# Substitutions in a minibinder against 2-C-methyl-D-erythritol 4-phosphate cytidylyltransferase

The target was bacterial 2-C-methyl-D-erythritol 4-phosphate cytidylyltransferase.

Target sequence: MKKNQWNKVTKIFNGGKERFDSTYSALQGLEGEDDNCNILFHDAVRPLIDETIISNCIESLKIFEAVDVVIPSADTLVEVYDDGCISNIPNRALMRRGQTPQAFKLGTIKLAYQRAIAEKRFSFTCDCGVVRSMVPGVRVATVMGT

Starting binder: LKELERRLGKKNFERVKKIIERAAKVGDKNFNIIVLIFAKRKKKKKGDEGDVVVVLRFKDDSQ

Co-folded model of the target and the binder:
Amino acid sequence: MKKNQWNKVTKIFNGGKERFDSTYSALQGLEGEDDNCNILFHDAVRPLIDETIISNCIESLKIFEAVDVVIPSADTLVEVYDDGCISNIPNRALMRRGQTPQAFKLGTIKLAYQRAIAEKRFSFTCDCGVVRSMVPGVRVATVMGT
Amino acid sequence: LKELERRLGKKNFERVKKIIERAAKVGDKNFNIIVLIFAKRKKKKKGDEGDVVVVLRFKDDSQ
């Protein structure tokens, strides 16, 4: 048996149909935890998170309640009309590709999920989207990834 | 722990181990929780239950 490093694992379970359901299930298992805890969600198929990314997220959470790790876009993005013709080409310098991890104050993401469920809104693509939509006035900070 | 390795496979088990080690170097000062979501591809096979979710909790020294 490895030393106490494995006692950090508190729960293992199967998630739901969608990412939203998997996140919600994790939050349900954390009802007793302090709302001021920092919680970080990571899609584990992505590159392993490192100490710098974790630290930057925690540091940002001293000021903000939600953080997204992002990278610059190397590609020009285009918006299109329904007929497929270009409607707009956003300024690439302002574009970021959303990554994981995404980090939050526990109370903030719990509230966001509670509201999303109460309003029966389940079409979000990421947890930062849920928080931004369900917690008015919240600012979602970014941390540069690799 | 044998159950964790069985559910994740050897590769993902080692990924969890590395994440625990890295998070521990940052410290437990702020009562951090890390949720790892190991996404299943599409449910192509009978019996697949979806993502495997691992919750890591890093305790404050005062606990």

All structures and binding effects were computed and would need confirming by experiment.

## Step 1: R22Y, I33V and V54G

Carrying R22Y, I33V and V54G, the binder formed a weaker predicted interaction than the starting design. In helix 2, Y22 lost arginine's hydrogen bond to the target's I49 backbone. The pose shifted, and strand 1 residue 33 traded backbone pairing with target N38 and L40 for packing against I58. Glycine may also have loosened strand 2.

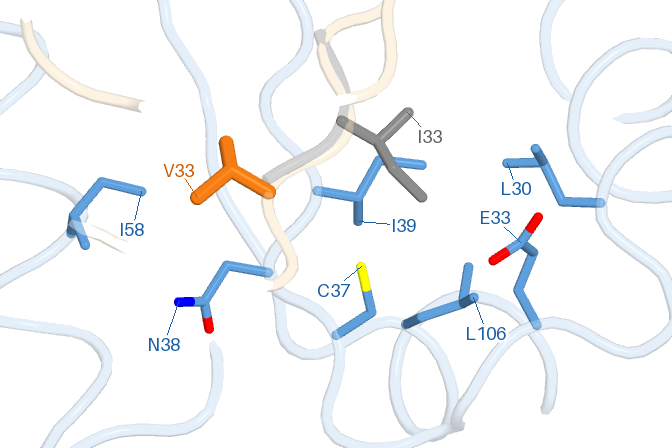
I33V near target L30, I39 and I58, with the old side chain gray, the new one orange and target residues blue. In every panel, a dashed line is a polar contact in that particular model; a bond that most other predictions lack is treated as absent in the text.

## Step 2: A23Q, K25H and N30D

For A23Q, K25H and N30D, the computed binding verdict was unfavorable. Q23 and D30 gained packing against target I54 and I58, respectively, but H25 lost lysine's salt bridge to target E51, which may have outweighed those gains.

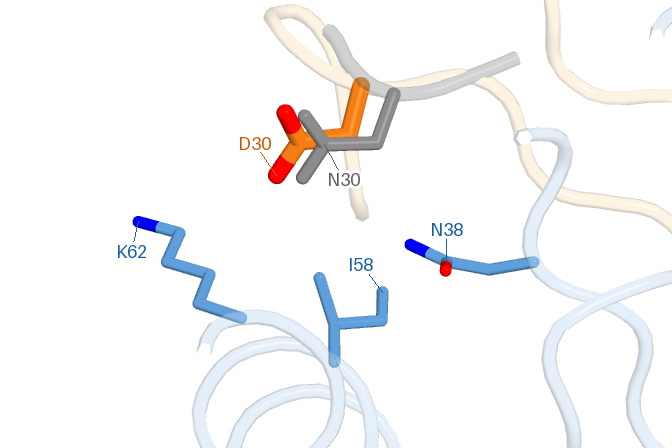
N30D beside target N38, I58 and K62.

## Step 3: L36K, F38L and F58L

The modelled interaction between the target and the L36K, F38L and F58L variant suffered. K36 and L38 took over backbone pairing from their strand 1 neighbors, while L58 still touched target K8. The lysine lay among hydrophobic target residues A26, L30, I39 and F41, probably a costly place for a charge.

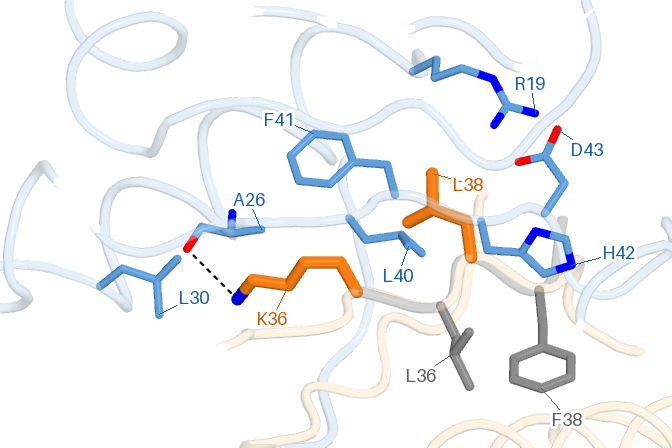
L36K and F38L with target R19, A26, L30 and F41.

## Step 4: D51E

D51E, applied to the starting design, yielded a tighter predicted binder and became the running best. This strand 2 residue kept its hydrogen bonds to target G15 and S22, and its longer side chain reached a salt bridge with target R19, apparently outweighing the like charge of nearby target D43.

Strand 1 also settled one residue out of its starting register, so binder I34, L36 and F38 now paired with the target in place of I33, V35 and I37.

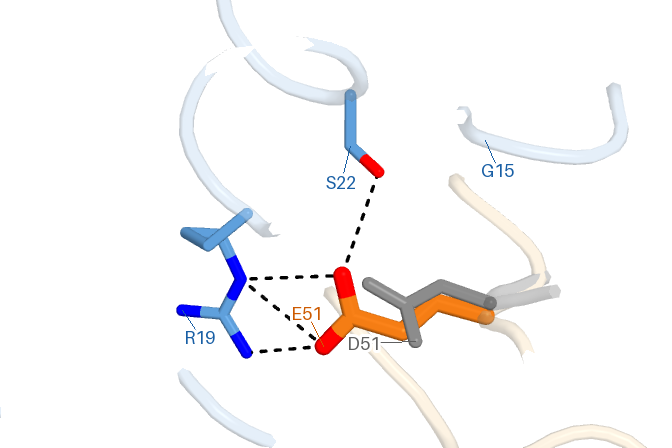
D51E with target G15, R19 and S22.

## Step 5: V35T, A39S and R57W

When V35T, A39S and R57W were applied, predicted binding weakened. W57 packed against target L30, E33 and C37 but lost arginine's salt bridge to E33 and backbone pairing with K8. The binder adopted a different pose, obscuring each substitution's contribution.

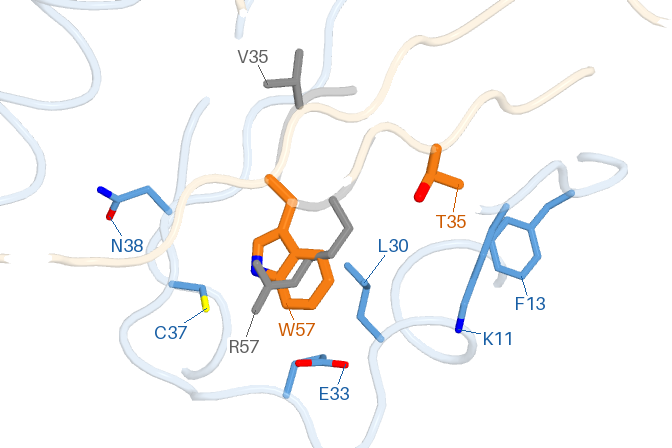
R57W and V35T near target K11, F13 and E33, with the old binder overlaid on the new pose.

## Step 6: D28N

D28N was expected to leave affinity intact and was not retained. Both side chains only grazed target K8, suggesting that this charge mattered little.

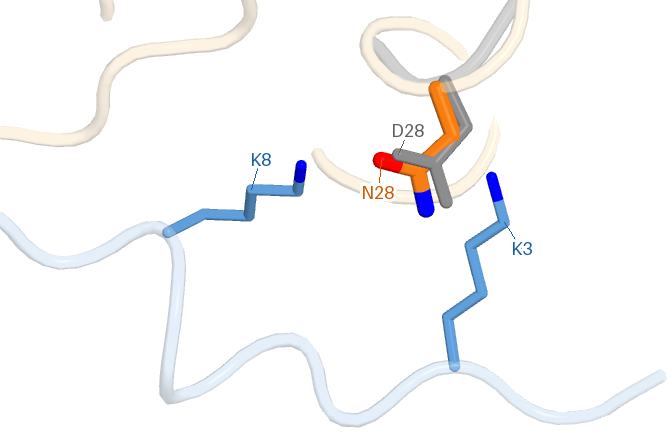
D28N near target K3 and K8.

## Step 7: A23S, N30G and I33F

With A23S, N30G and I33F, the binder formed a far weaker predicted interaction than the running best. Binder positions 30 and 33 both left target I58, and F33 paired with target N38 and L40 in a shifted pose. Helix 2 lost contacts with target H42, A44 and I49. The bulky ring may have forced the move, although its effect was not isolated.

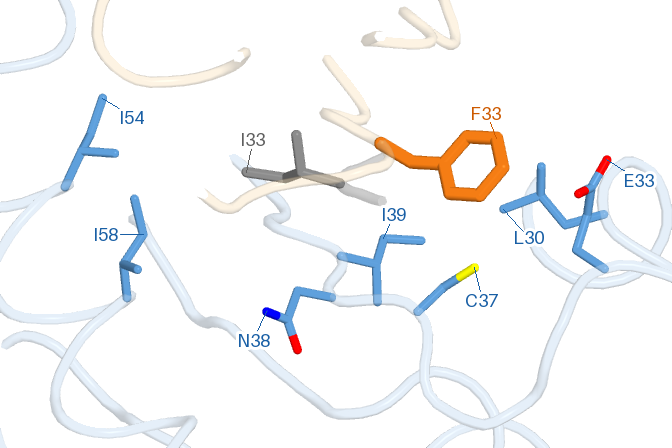
I33F among target L30, C37, I39 and I58.

## Step 8: A39K

The computed verdict on A39K was unfavorable. Alanine had only brushed target A44, and lysine found no lasting partner. The cost was possibly indirect: despite gains elsewhere, binder I19 lost target H42 and A44, and binder I33 lost target I58.

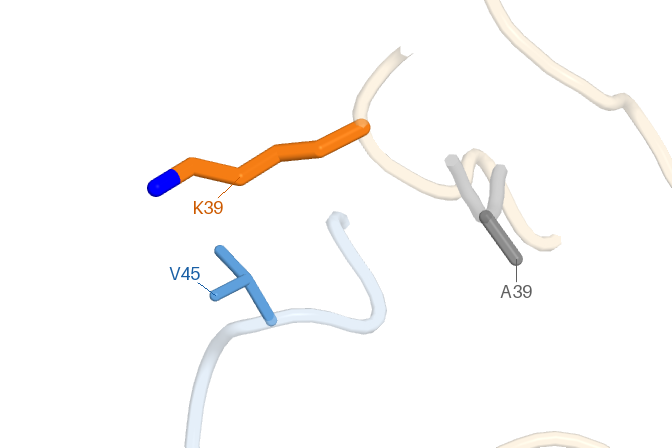
A39K near target V45, with the old binder overlaid on the new pose.

## Step 9: I33L

The predicted interaction was essentially unaffected by I33L, and the running best stood. Leucine, similarly sized and hydrophobic, lay against target N38 and I58 as isoleucine had.

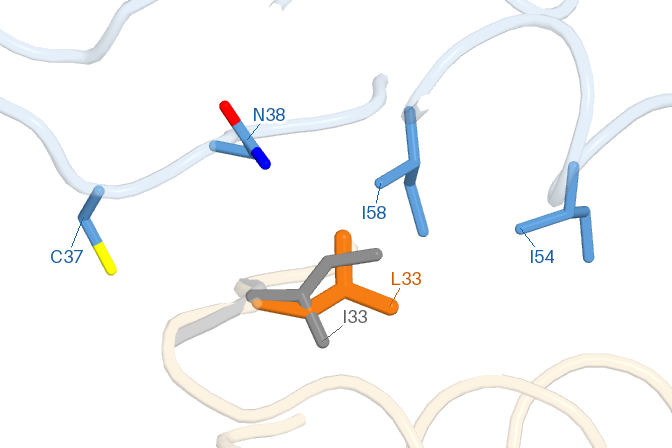
I33L beside target N38 and I58.

## Step 10: G47D

G47D yielded a binder modelled as about equivalent to the running best and was not kept. This loop position had no persistent target contact before or after.

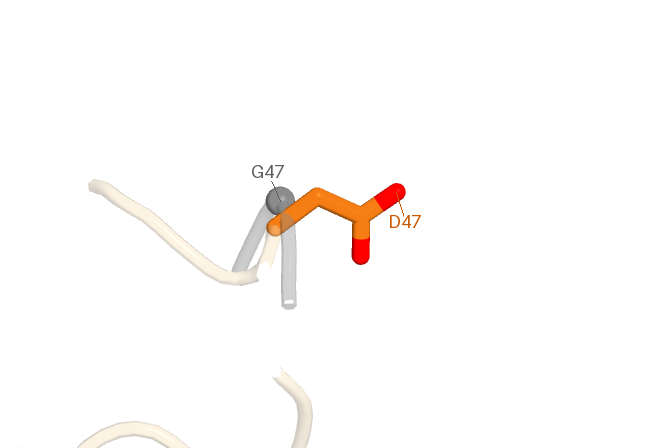
G47D, with no target residue near enough to draw.

## Step 11: L4H, R22F and F38W

When L4H, R22F and F38W were introduced, computed binding weakened greatly. F38 had nestled among target R19, S22, T23 and F41 while pairing with the H42 and A44 backbone. W38 merely rested against A44, suggesting that tryptophan was too large for the site. F22 also lost the hydrogen bond to target I49, whereas H4 added contact with target W6.

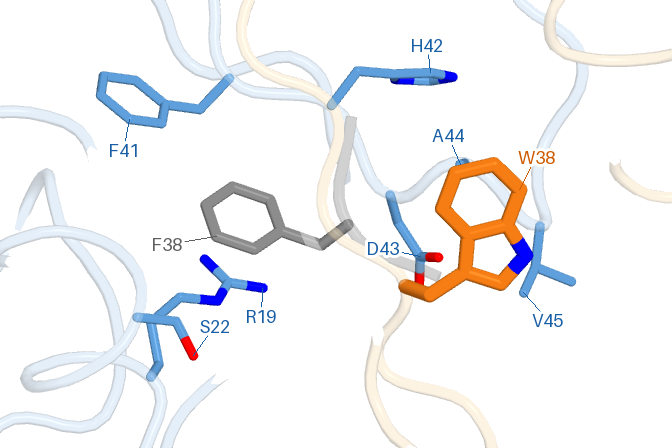
F38W with target R19, S22, F41 and A44.

## Step 12: I33L, L36V and V54I

Together, I33L, L36V and V54I were expected to raise affinity, and all were carried forward. L33 and V36 preserved their predecessors' contacts, while I54 reached target I12 as well as V9. Since I33L alone had been neutral, the gain plausibly came from this extra packing, from valine's preference for strands, or both. Binder E51 also no longer sat close to target D43.

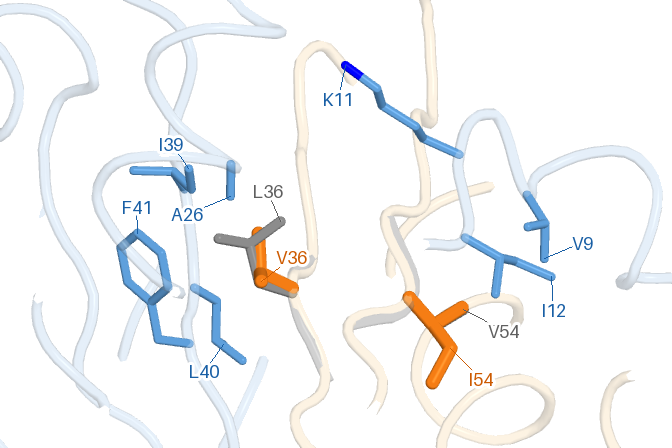
L36V and V54I with target V9, I12, A26, I39 and F41.

## Step 13: E21L, L33Q and V53I

Carrying E21L, L33Q and V53I, the binder formed a weaker modelled interaction than the running best. In a different pose, L21 met target M1, polar Q33 left target N38 and I58, and I53 lost backbone pairing with target F13. Disruption of either strand could have been responsible.

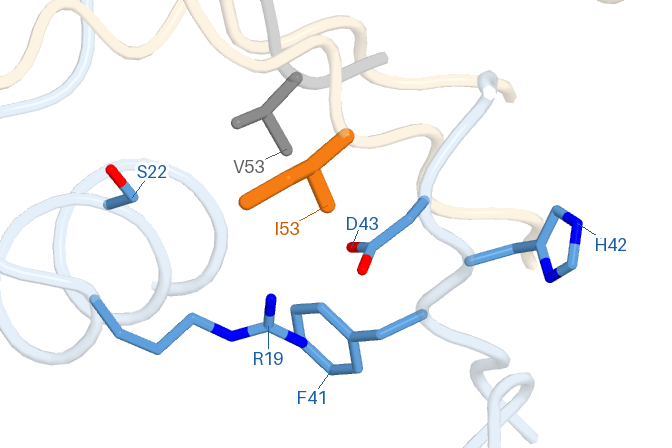
V53I near target R19, S22 and F41, with the old binder overlaid on the new pose.

## Step 14: A23D

For A23D, the predicted binding verdict was unfavorable. Alanine had lightly touched target I54, whereas aspartate hydrogen-bonded to target H42. Placing a charge near hydrophobic target L40 and I54 may have cost more than that bond returned.

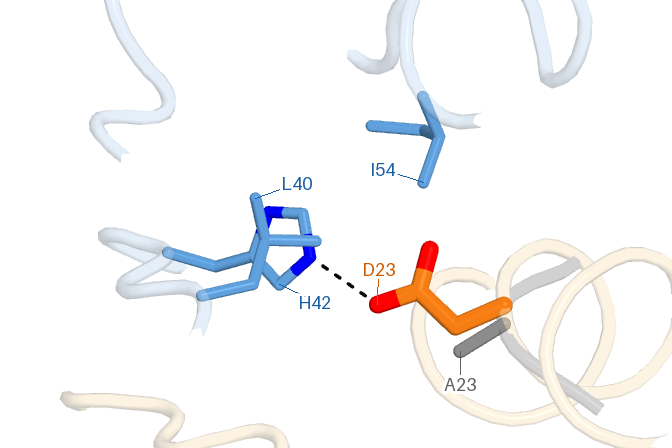
A23D beside target L40, H42 and I54.

## Step 15: N32M

The computed interaction with the N32M variant was largely unaffected, and the running best stood. Methionine kept the backbone pairing with target N38, and its added contacts with target loop residues D34 and N36 brought no evident benefit.

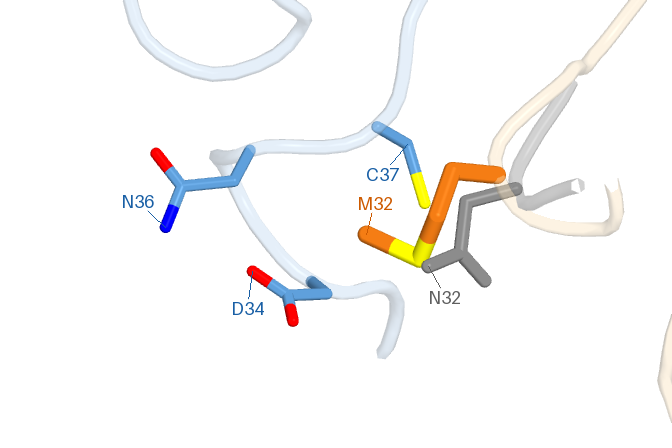
N32M with target D34, N36 and C37.

## Step 16: K25M, L33A and A39N

K25M, L33A and A39N yielded a looser predicted binder. M25 still touched target E51 but could not form the salt bridge, and A33 no longer reached target I58. Both losses probably mattered more than N39, which stayed marginal to the interface.

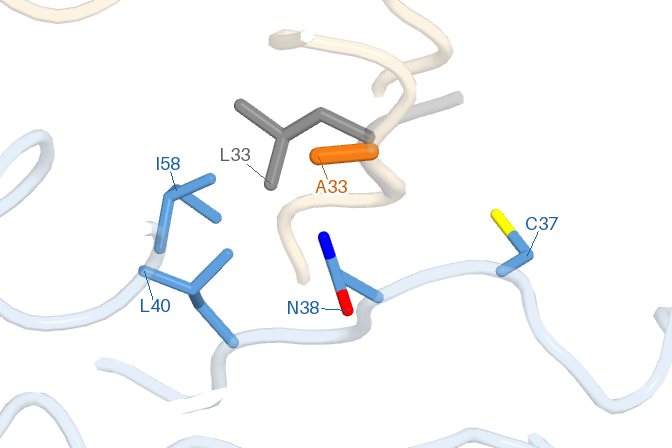
L33A near target N38, L40 and I58.

## Step 17: R22K

When R22K was applied, predicted binding persisted about unchanged, and the substitution was not retained. Lysine preserved the hydrogen bond to the target's I49 backbone, suggesting that either long, basic donor could serve.

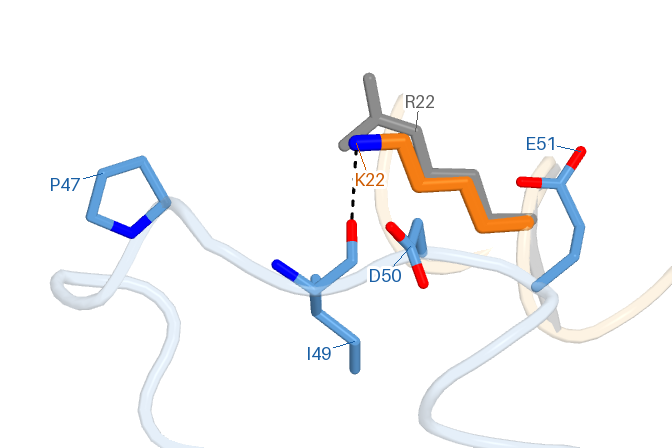
R22K with target P47, I49, D50 and E51.

## The design carrying I33L, L36V, D51E and V54I

The overall best design combined the substitutions of steps 4 and 12. It was predicted to bind far better than the start, with a confidently modelled interface.

Final binder: LKELERRLGKKNFERVKKIIERAAKVGDKNFNLIVVIFAKRKKKKKGDEGEVVIVLRFKDDSQ

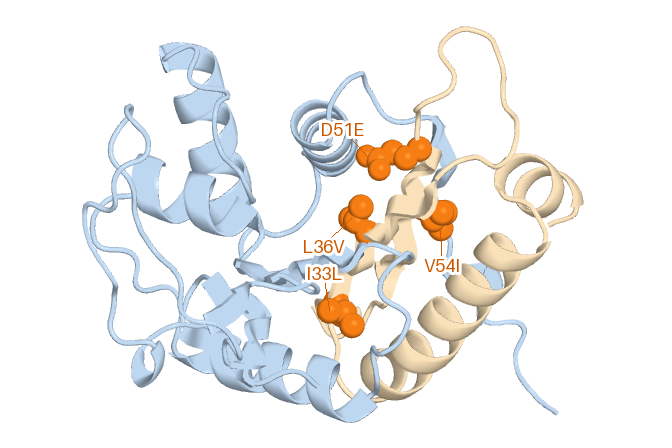
The final complex, with the target pale blue, the binder pale orange and the substituted side chains as orange spheres.

## What the predictions favored

The predictions favored two binder strands paired with the target's backbone. Strand 1 carried hydrophobic side chains: I34 and V36 against target I39, F38 against target F41, and leucine or isoleucine at 33 against target I58. Strand 2 placed V53 on target F13 and I54 on target V9 and I12.

Around this core, the favored design formed salt bridges from binder E51 to target R19, K25 to target E51, and R57 to target E33, with arginine or lysine at 22 bonding to the target's I49 backbone. Binder positions 28, 32 and 47 tolerated the substitutions tried.

Single substitutions argued against aspartate at binder position 23 and lysine at 39. Combined substitutions argued, less certainly, against aromatics at 22, 33 or 57, a small or polar residue at 33, lysine at 36, tryptophan at 38, and losing the charge at 25.